Editing a minibinder against a bacterial PIN domain-containing protein

Target sequence: MMNNIAAIDSFQPQEKDKFFFDTNIWMYLYCPMGGHNRSIIKKYDAFLKKVIQARSSIYISSLVLSEFFNAYTRLEFNILKGKEPTKYHDFKKDFRGTSDYKKLVLDIKTTVESYILKLAKRLDDNFSSIDLDDLFEDIEKSDFNDNYCLILVAGENIKVVTNDYDFVSTKKIKVPILTANDKLLKGT

Starting design, a 65-residue minibinder: MKDSEALWLYLLIMMIRLGRLINRLNRDIESNNIDIEELIEYILRIADTLEEIEEVIKELKEEEQ

Structure prediction before any mutation:
Amino acid sequence: MMNNIAAIDSFQPQEKDKFFFDTNIWMYLYCPMGGHNRSIIKKYDAFLKKVIQARSSIYISSLVLSEFFNAYTRLEFNILKGKEPTKYHDFKKDFRGTSDYKKLVLDIKTTVESYILKLAKRLDDNFSSIDLDDLFEDIEKSDFNDNYCLILVAGENIKVVTNDYDFVSTKKIKVPILTANDKLLKGT
Amino acid sequence: MKDSEALWLYLLIMMIRLGRLINRLNRDIESNNIDIEELIEYILRIADTLEEIEEVIKELKEEEQ
């Protein structure tokens, strides 16, 4: 998809540029042991630094914040479960009521309020005016939240930054995508 | 100007990551719940983060001059 997908390594951000980081990018920044490849994290770190230095705009939606909270707490639980499966079997029974969970959620809250939302601008939701045919297009092959994010940024001159191969739009909504994912770059 | 503020914000992001890596490593060591491969991975991620911090500090010093 020549007009939609480019490598973050070759892109030089400018002050006029507008970016939307998907949930995985925020996870790379703030979730230290997410099982992510270190070289990929370095590429997104370098890109973020360029964006900040260029004074470009970064946008975030309520769905991305919701996904960030859920992904971070679930990842922490899955790490604990992998190490101590007899102690951590059920998320609600074995983790959510613990002091470790409460401490984790407060750390995530601080990250969101004090750092993410200082860096990124909130993108308003217009759900009541969204075309449901666009939202559910090819839903058997796509992710609901990815489709929703594409609708929110469409027509706003916003470039989506993602490492998720499944985020690629196969629909009539066209949005520029920046990525370090080789599979996504080759598949275009 | 907001150049130094942007670099300070980025530095704080890296400092948060560093702190979380160190805290998790300490927790895993104290609970005797870590093998050598995991230890190496923590060390490599800490080193990567420290390299980024050093670079940002260098840039901040150059901006003050």
């Amino acid at each position: 998809m020549m007009n939609n997908i480019a490598a973050i390594d070759s892109f030089q951000p400018q002050e006029k540029d507008k970016f939307f980081f998907d949930t995985n990018i925020w996870m790379y920044l703030y979730c230290p042991m997410g099982g992510h490849n270190r070289s990929i994290i370095k590429k997104y770190d370098a890109f973020l630094k360029k964006v900040i230095q260029a004074r470009s705009s970064i946008y975030i939606s309520s769905l991305v914040l919701s996904e960030f909270f859920n992904a971070y707490t679930r990842l922490e639980f899955n790490i604990l479960k992998g190490k101590e499966p007899t102690k951590y079997h059920d998320f609600k029974k074995d983790f959510r009521g613990t002091s470790d969970y409460k401490k984790l959620v407060l750390d995530i809250k601080t990250t969101v309020e004090s750092y993410i939302l200082k860096l990124a601008k909130r993108l308003d939701d217009n759900f009541s005016s969204i075309d449901l045919d666009d939202l559910f297009e090819d839903i058997e092959k796509s992710d609901f939240n990815d489709n929703y994010c594409l609708i929110l940024v469409a027509g706003e001159n916003i470039k989506v930054v993602t490492n998720d191969y499944d985020f690629v739009s196969t629909k009539k909504i066209k949005v520029p995508i920046l990525t370090a994912n080789d599979k996504l770059l080759k598949g275009t | 100007m907001k150049d130094s503020e942007a670099l300070w914000l980025y530095l704080l992001i890296m400092m948060i990551r560093l702190g979380r890596l160190i805290n998790r490593l300490n927790r895993d060591i104290e609970s005797n719940n870590i093998d050598i491969e995991e230890l190496i991975e923590y060390i490599l991620r800490i080193a990567d983060t420290l390299e980024e911090i050093e670079e940002v500090i260098k840039e901040l010093k150059e901006e003050e001059q």

Every structure described here, and every gain, loss or tie in binding, is a computational estimate rather than a measurement.

1. Q: Which direction does predicted binding move with Y10L? A: Downward. On the binder's first helix, Y10 lies against the target's L48, K49 and I52 and hydrogen-bonds to the backbone of D45. Leucine keeps K49 and I52 but loses L48 and the hydrogen bond, which suggests the site favors tyrosine's long ring and hydroxyl.

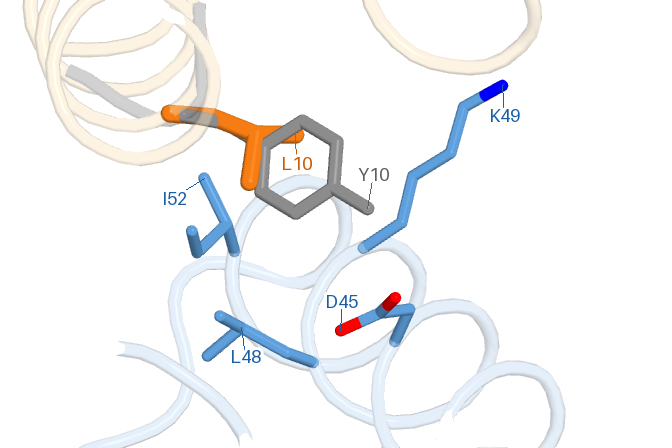
Y10L near target D45, L48, K49 and I52, with the old side chain gray, the new one orange and target residues blue. Throughout, dashed lines are the polar contacts of just the one model drawn; the text counts only contacts that most of the models share.

2. Q: If R17H were adopted, would it be worth keeping? A: No, predicted binding declines sharply. R17, also on the first helix, forms a salt bridge with the target's D45 and hydrogen-bonds to the backbone of Y28 and L29. Histidine, shorter and mostly uncharged, only grazes L29, so reach and charge probably both matter.

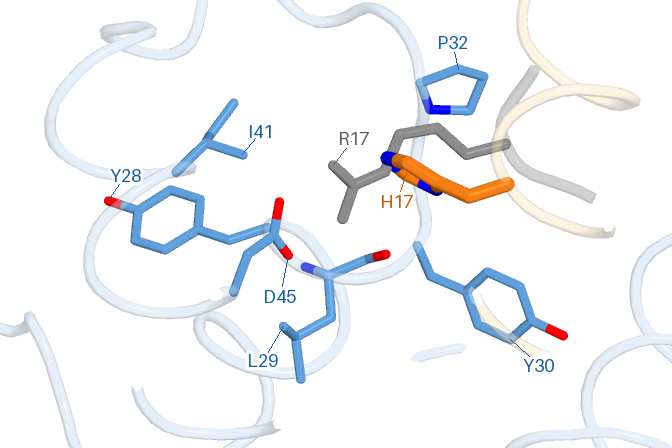
R17H with target Y28, L29, P32 and D45.

3. Q: Is the L21W mutant a predicted improvement or a regression over the best design so far? A: A large regression. Binder L21 nestles against the target's P32 and M33, whereas tryptophan keeps only P32. Nearby, binder R17 loses its hydrogen bond to target Y28. The bulky ring seems to fit this hydrophobic patch poorly and disturb its neighbors.

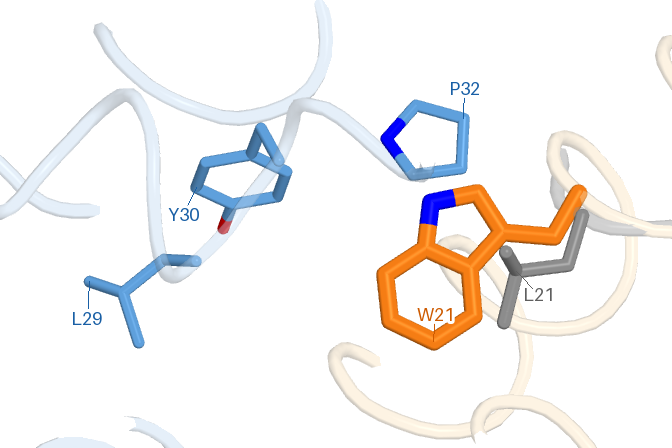
L21W with target L29, Y30 and P32, the old binder overlaid on the new pose.

4. Q: Which way does predicted binding go with A6K? A: Nowhere; it stays about flat. Near the start of the first helix, A6 rests on the target's I52, which lysine merely brushes. Small contacts come and go elsewhere, and the position appears to tolerate a long, flexible side chain.

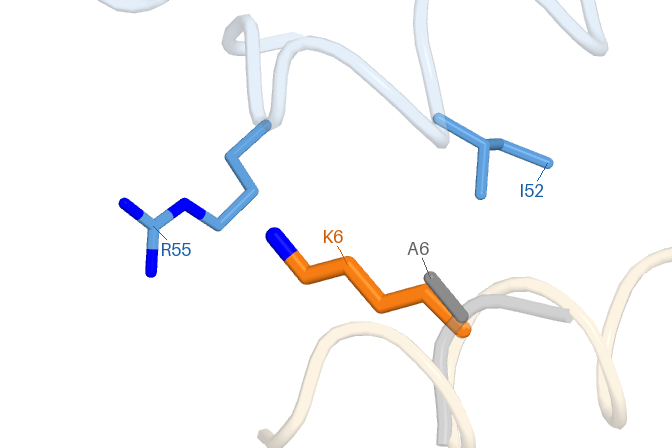
A6K beside target I52 and R55.

5. Q: Would Y10H/R17I/E59Q be worth keeping? A: No, modelled binding declines, and the binder shifts on the target. H10 leaves its old site for the target's Y115, while I17 meets Y30 and P32 but cannot pair with D45. On the second helix, Q59 gives up the bonds glutamate made to target K49 and Q53. Any of these edits could contribute.

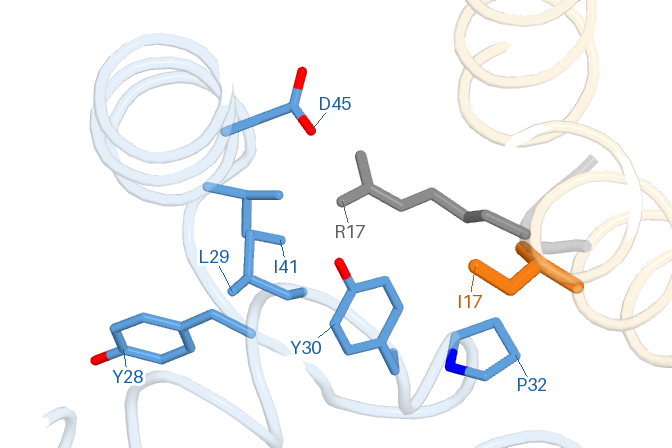
R17I with target L29, Y30, P32 and D45.

6. Q: In predicted binding, is Y10A an improvement or a regression? A: A regression. Of tyrosine's partners on the target, alanine retains only K49. Binder L9 picks up the target's I52, but that apparently cannot replace the missing ring and its hydrogen bond to D45.

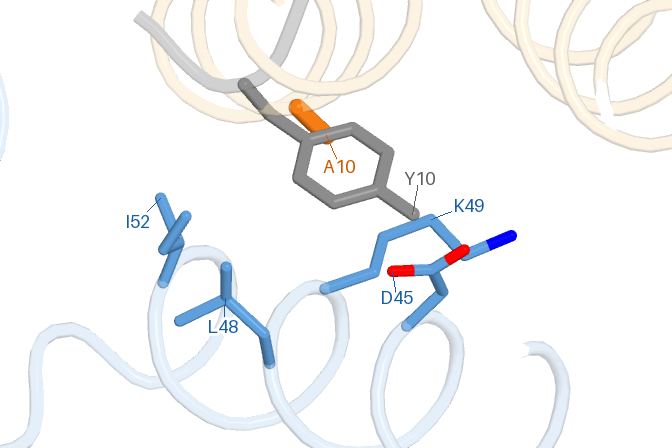
Y10A facing target D45, L48, K49 and I52.

7. Q: Where does Y10L/R20K/E59S take predicted binding? A: Downward. On the first helix, R20 touches the target's P32 and hydrogen-bonds to Y72, T111 and the backbone of Y30 and D107. Lysine has the same charge but lacks the branched tip, and holds only Y72. L10 loses the bond to target D45, and S59 retains just a hydrogen bond to K49. Since Y10L is unfavorable alone, the cost of R20K is uncertain.

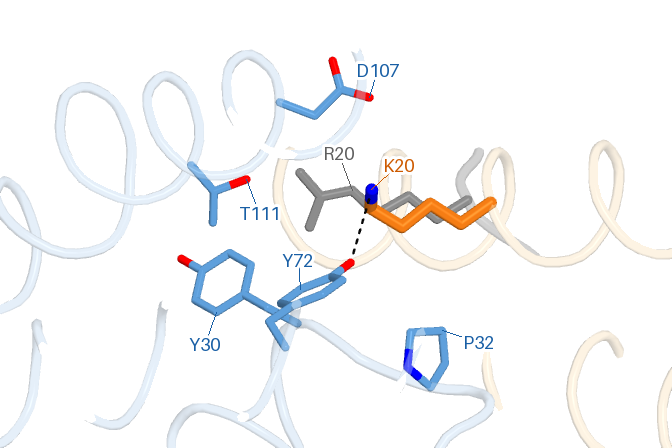
R20K among target Y30, P32, Y72, D107 and T111.

8. Q: If L7P/L12V/R20I were adopted, would it be worth keeping? A: No, computed binding falls. P7 and V12 lose the leucines' contacts with target Q53 and Y115, respectively, and proline may also strain the first helix. I20 still touches the target's P32, but its hydrocarbon side chain cannot supply arginine's hydrogen bonds. The blame cannot be divided among the edits.

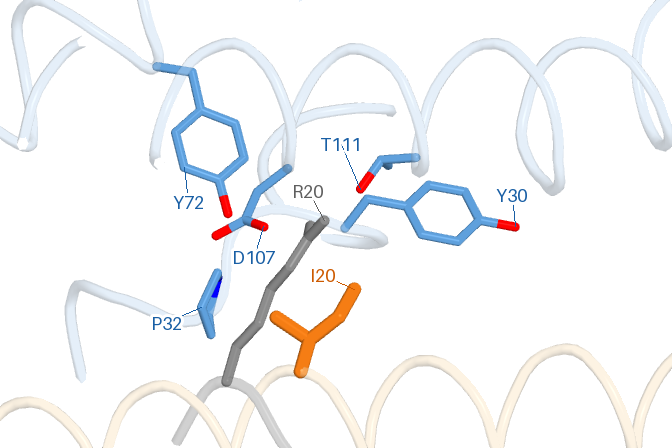
R20I among target Y30, P32, Y72, D107 and T111.

9. Q: Is Y10L/E52G/E59D predicted to improve on the best design so far or to regress? A: To regress. L10 covers the target's L48, K49 and I52 but again lacks the bond to D45. D59 preserves the links to K49 and Q53. Binder E52 hardly met the target, though glycine could loosen the second helix. Y10L may be enough to account for the decline.

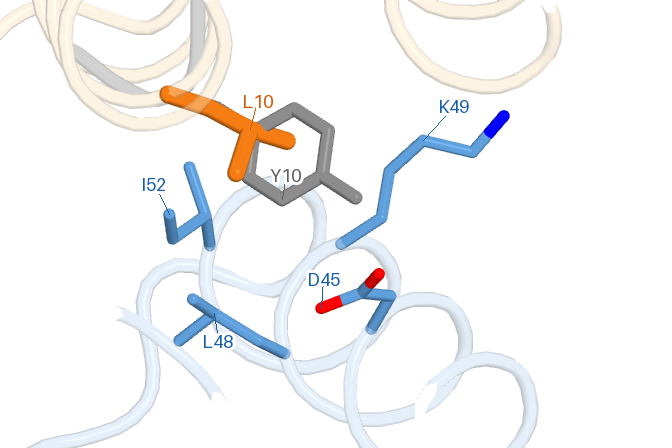
Y10L against target D45, L48, K49 and I52.

10. Q: Which direction does predicted binding move with R17L? A: Steeply downward. Leucine can offer neither a charge to the target's D45 nor side-chain hydrogen bonds to the backbone of Y28 and L29. No reliable bound arrangement emerges, so its contacts are unknown, but the result fits an anchoring role for R17.

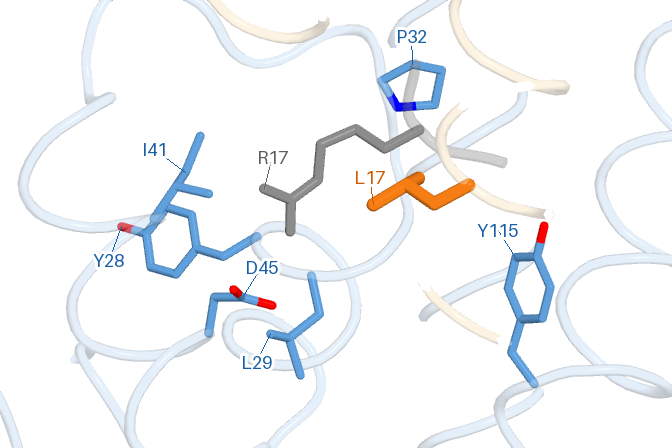
R17L with target Y28, L29, P32 and D45.

11. Q: Would L7M/E38R/R45M be worth adopting? A: No, expected binding drops. M7 adds a contact with the target's K49, but the second helix sheds polar links. Reversing the charge at binder position 38 removes a salt bridge to target K83. M45 lies against the target's P32 and R38 without arginine's hydrogen bond to the H36 backbone. These losses plausibly outweigh the added nonpolar contact.

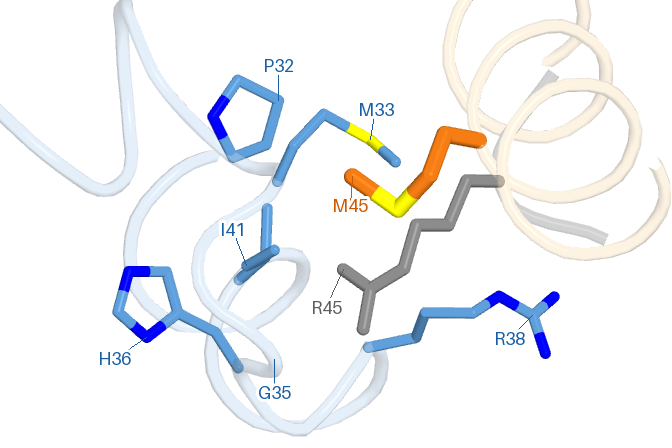
R45M near target P32, H36 and R38.

12. Q: Does D3Y/Y10Q/E55I come out as an improvement or a regression? A: A large predicted regression. Y3 spreads over the target's I52, Q53 and R55 but forfeits aspartate's salt bridge to R55. Q10 holds only I52, while I55 on the second helix settles against target K49. Losing both the salt bridge and the ring at position 10 may explain the size of the drop.

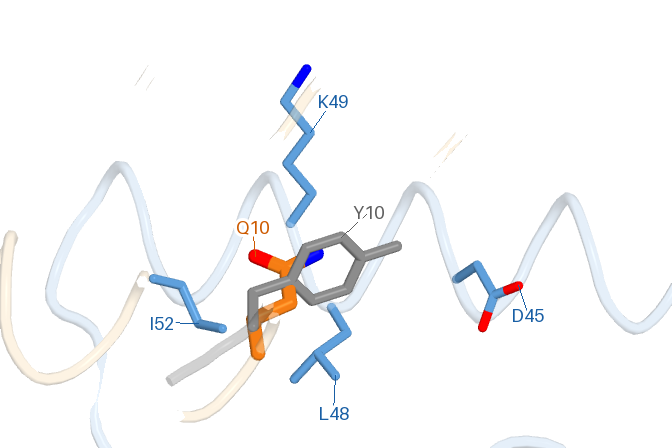
Y10Q with target D45, L48, K49 and I52.

13. Q: Which way does R27E move predicted binding? A: Nowhere; it stays roughly level. Late in the first helix, R27 forms a salt bridge with the target's E76, while glutamate finds no lasting partner. Binder R24 also pairs with E76, which may make this bridge dispensable.

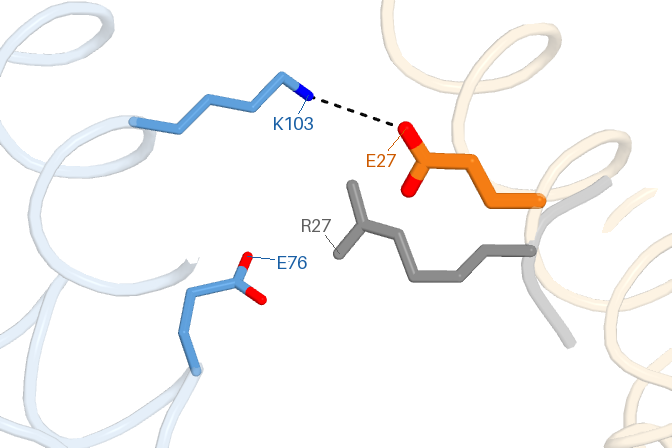
R27E near target E76 and K103.

14. Q: If W8K/D28W/V56T were adopted, would it be worth keeping? A: Yes, predicted binding improves, and this becomes the best design so far. On the first helix, D28 only skimmed the target's K83, whereas tryptophan lays its broad ring against L80 and K83. On the second, T56 adds a hydrogen bond to target K49. Position 8 has no stable target contact before or after, and binder R27 switches from target E76 to D100. W28 and T56 are both plausible contributors, but neither is tested alone.

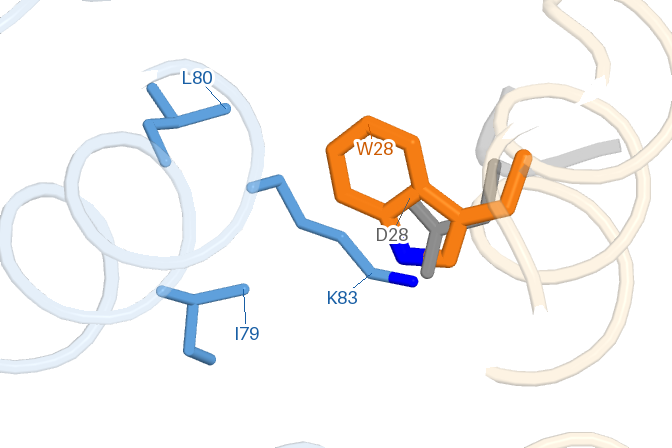
D28W beside target I79, L80 and K83.

15. Q: Is L12E an improvement or a regression over the best design so far? A: A predicted improvement, and it is carried forward. Glutamate keeps leucine's contact with the target's Y115 and adds a salt bridge to K118. Its carbon stem can lie against the ring while its charged tip reaches the lysine, which probably offsets the contacts lost elsewhere, including binder W28's with target L80.

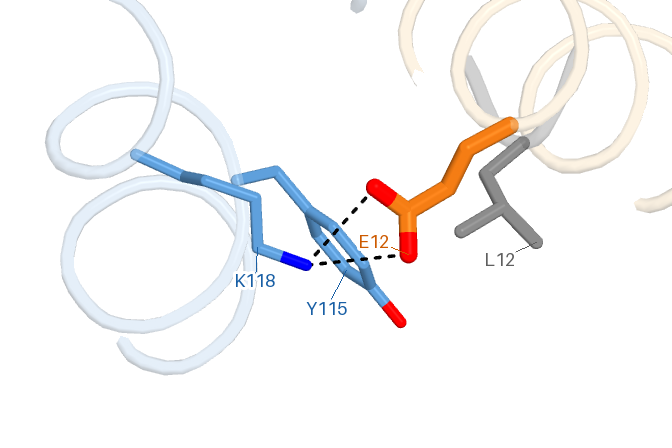
L12E with target Y115 and K118.

16. Q: Which direction does predicted binding move with Y10L/W28D/E59D? A: Far downward. L10 gains the target's L48 and I52 but leaves D45, which tyrosine touches in the best design so far. D28 swaps tryptophan's broad contact with target K83 for a salt bridge, and D59 keeps its bridge to K49 while adding a hydrogen bond to Q53. These new contacts apparently do not make up for removing both aromatic rings, though no edit is isolated here.

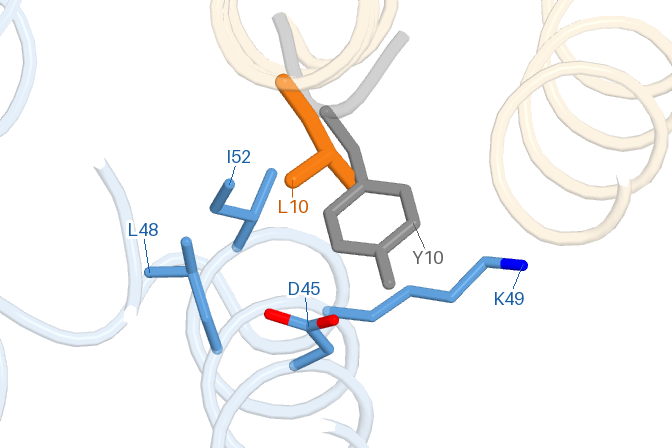
Y10L alongside target D45, L48, K49 and I52.

17. Q: Would M14F be worth keeping? A: Yes, modelled binding improves, so it is retained. Between binder Y10 and R17 on the first helix, methionine makes only glancing contact with the target's D45, while phenylalanine sits firmly against it. Y10 and R17 also regain their hydrogen bonds to the target backbone at D45 and L29, respectively, so the rigid ring may help seat its neighbors.

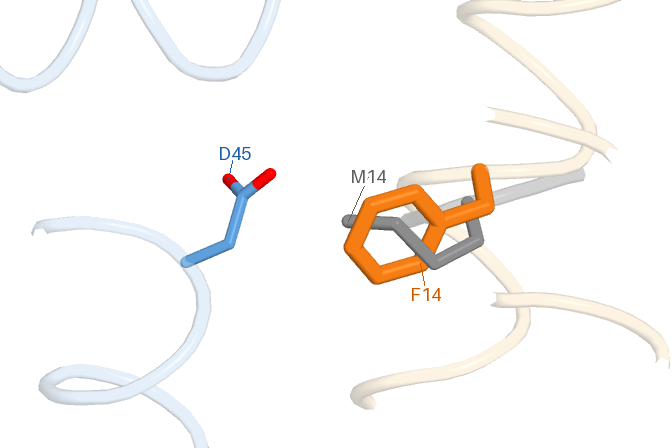
M14F next to target D45.

The best design overall carries W8K/L12E/M14F/D28W/V56T. It is predicted to bind far better than the starting design, and its interface is modelled with confidence.

Final sequence: MKDSEALKLYLEIFMIRLGRLINRLNRWIESNNIDIEELIEYILRIADTLEEIEETIKELKEEEQ

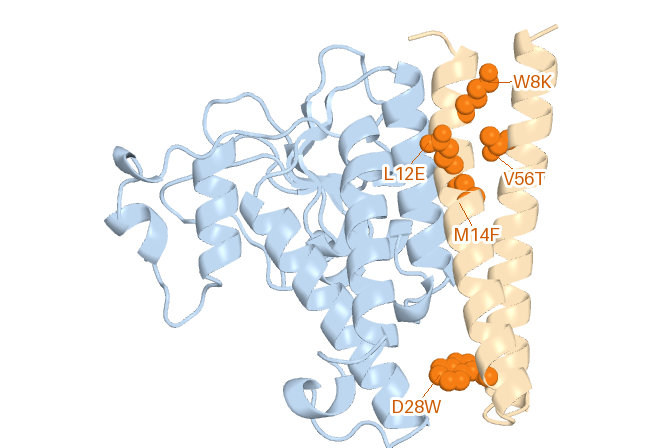
The whole final complex, with the target pale blue, the binder pale orange and side chains that differ from the start as orange spheres.

What the predictions favor for this target is a first helix that combines hydrophobic contact with well-placed polar groups. Binder position 17 wants arginine, to reach the target's D45 and the backbone at L29. Position 10 wants tyrosine beside D45, K49 and I52, and position 21 prefers leucine to tryptophan against P32 and M33. Phenylalanine at 14 helps against target D45, as does glutamate at 12 beside Y115 and K118.

With less certainty, because the evidence comes from combined edits, the predictions favor arginine at binder position 20 for its hydrogen bonds and tryptophan at 28 against the target's L80 and K83. The same caution applies to keeping binder D3 and E38, which pair with target R55 and K83, and binder R45, which bonds to the H36 backbone. Binder positions 6 and 27 each tolerate the edit tried. The changes to avoid are shorter, uncharged side chains at 17, smaller ones at 10 and a bulky ring at 21.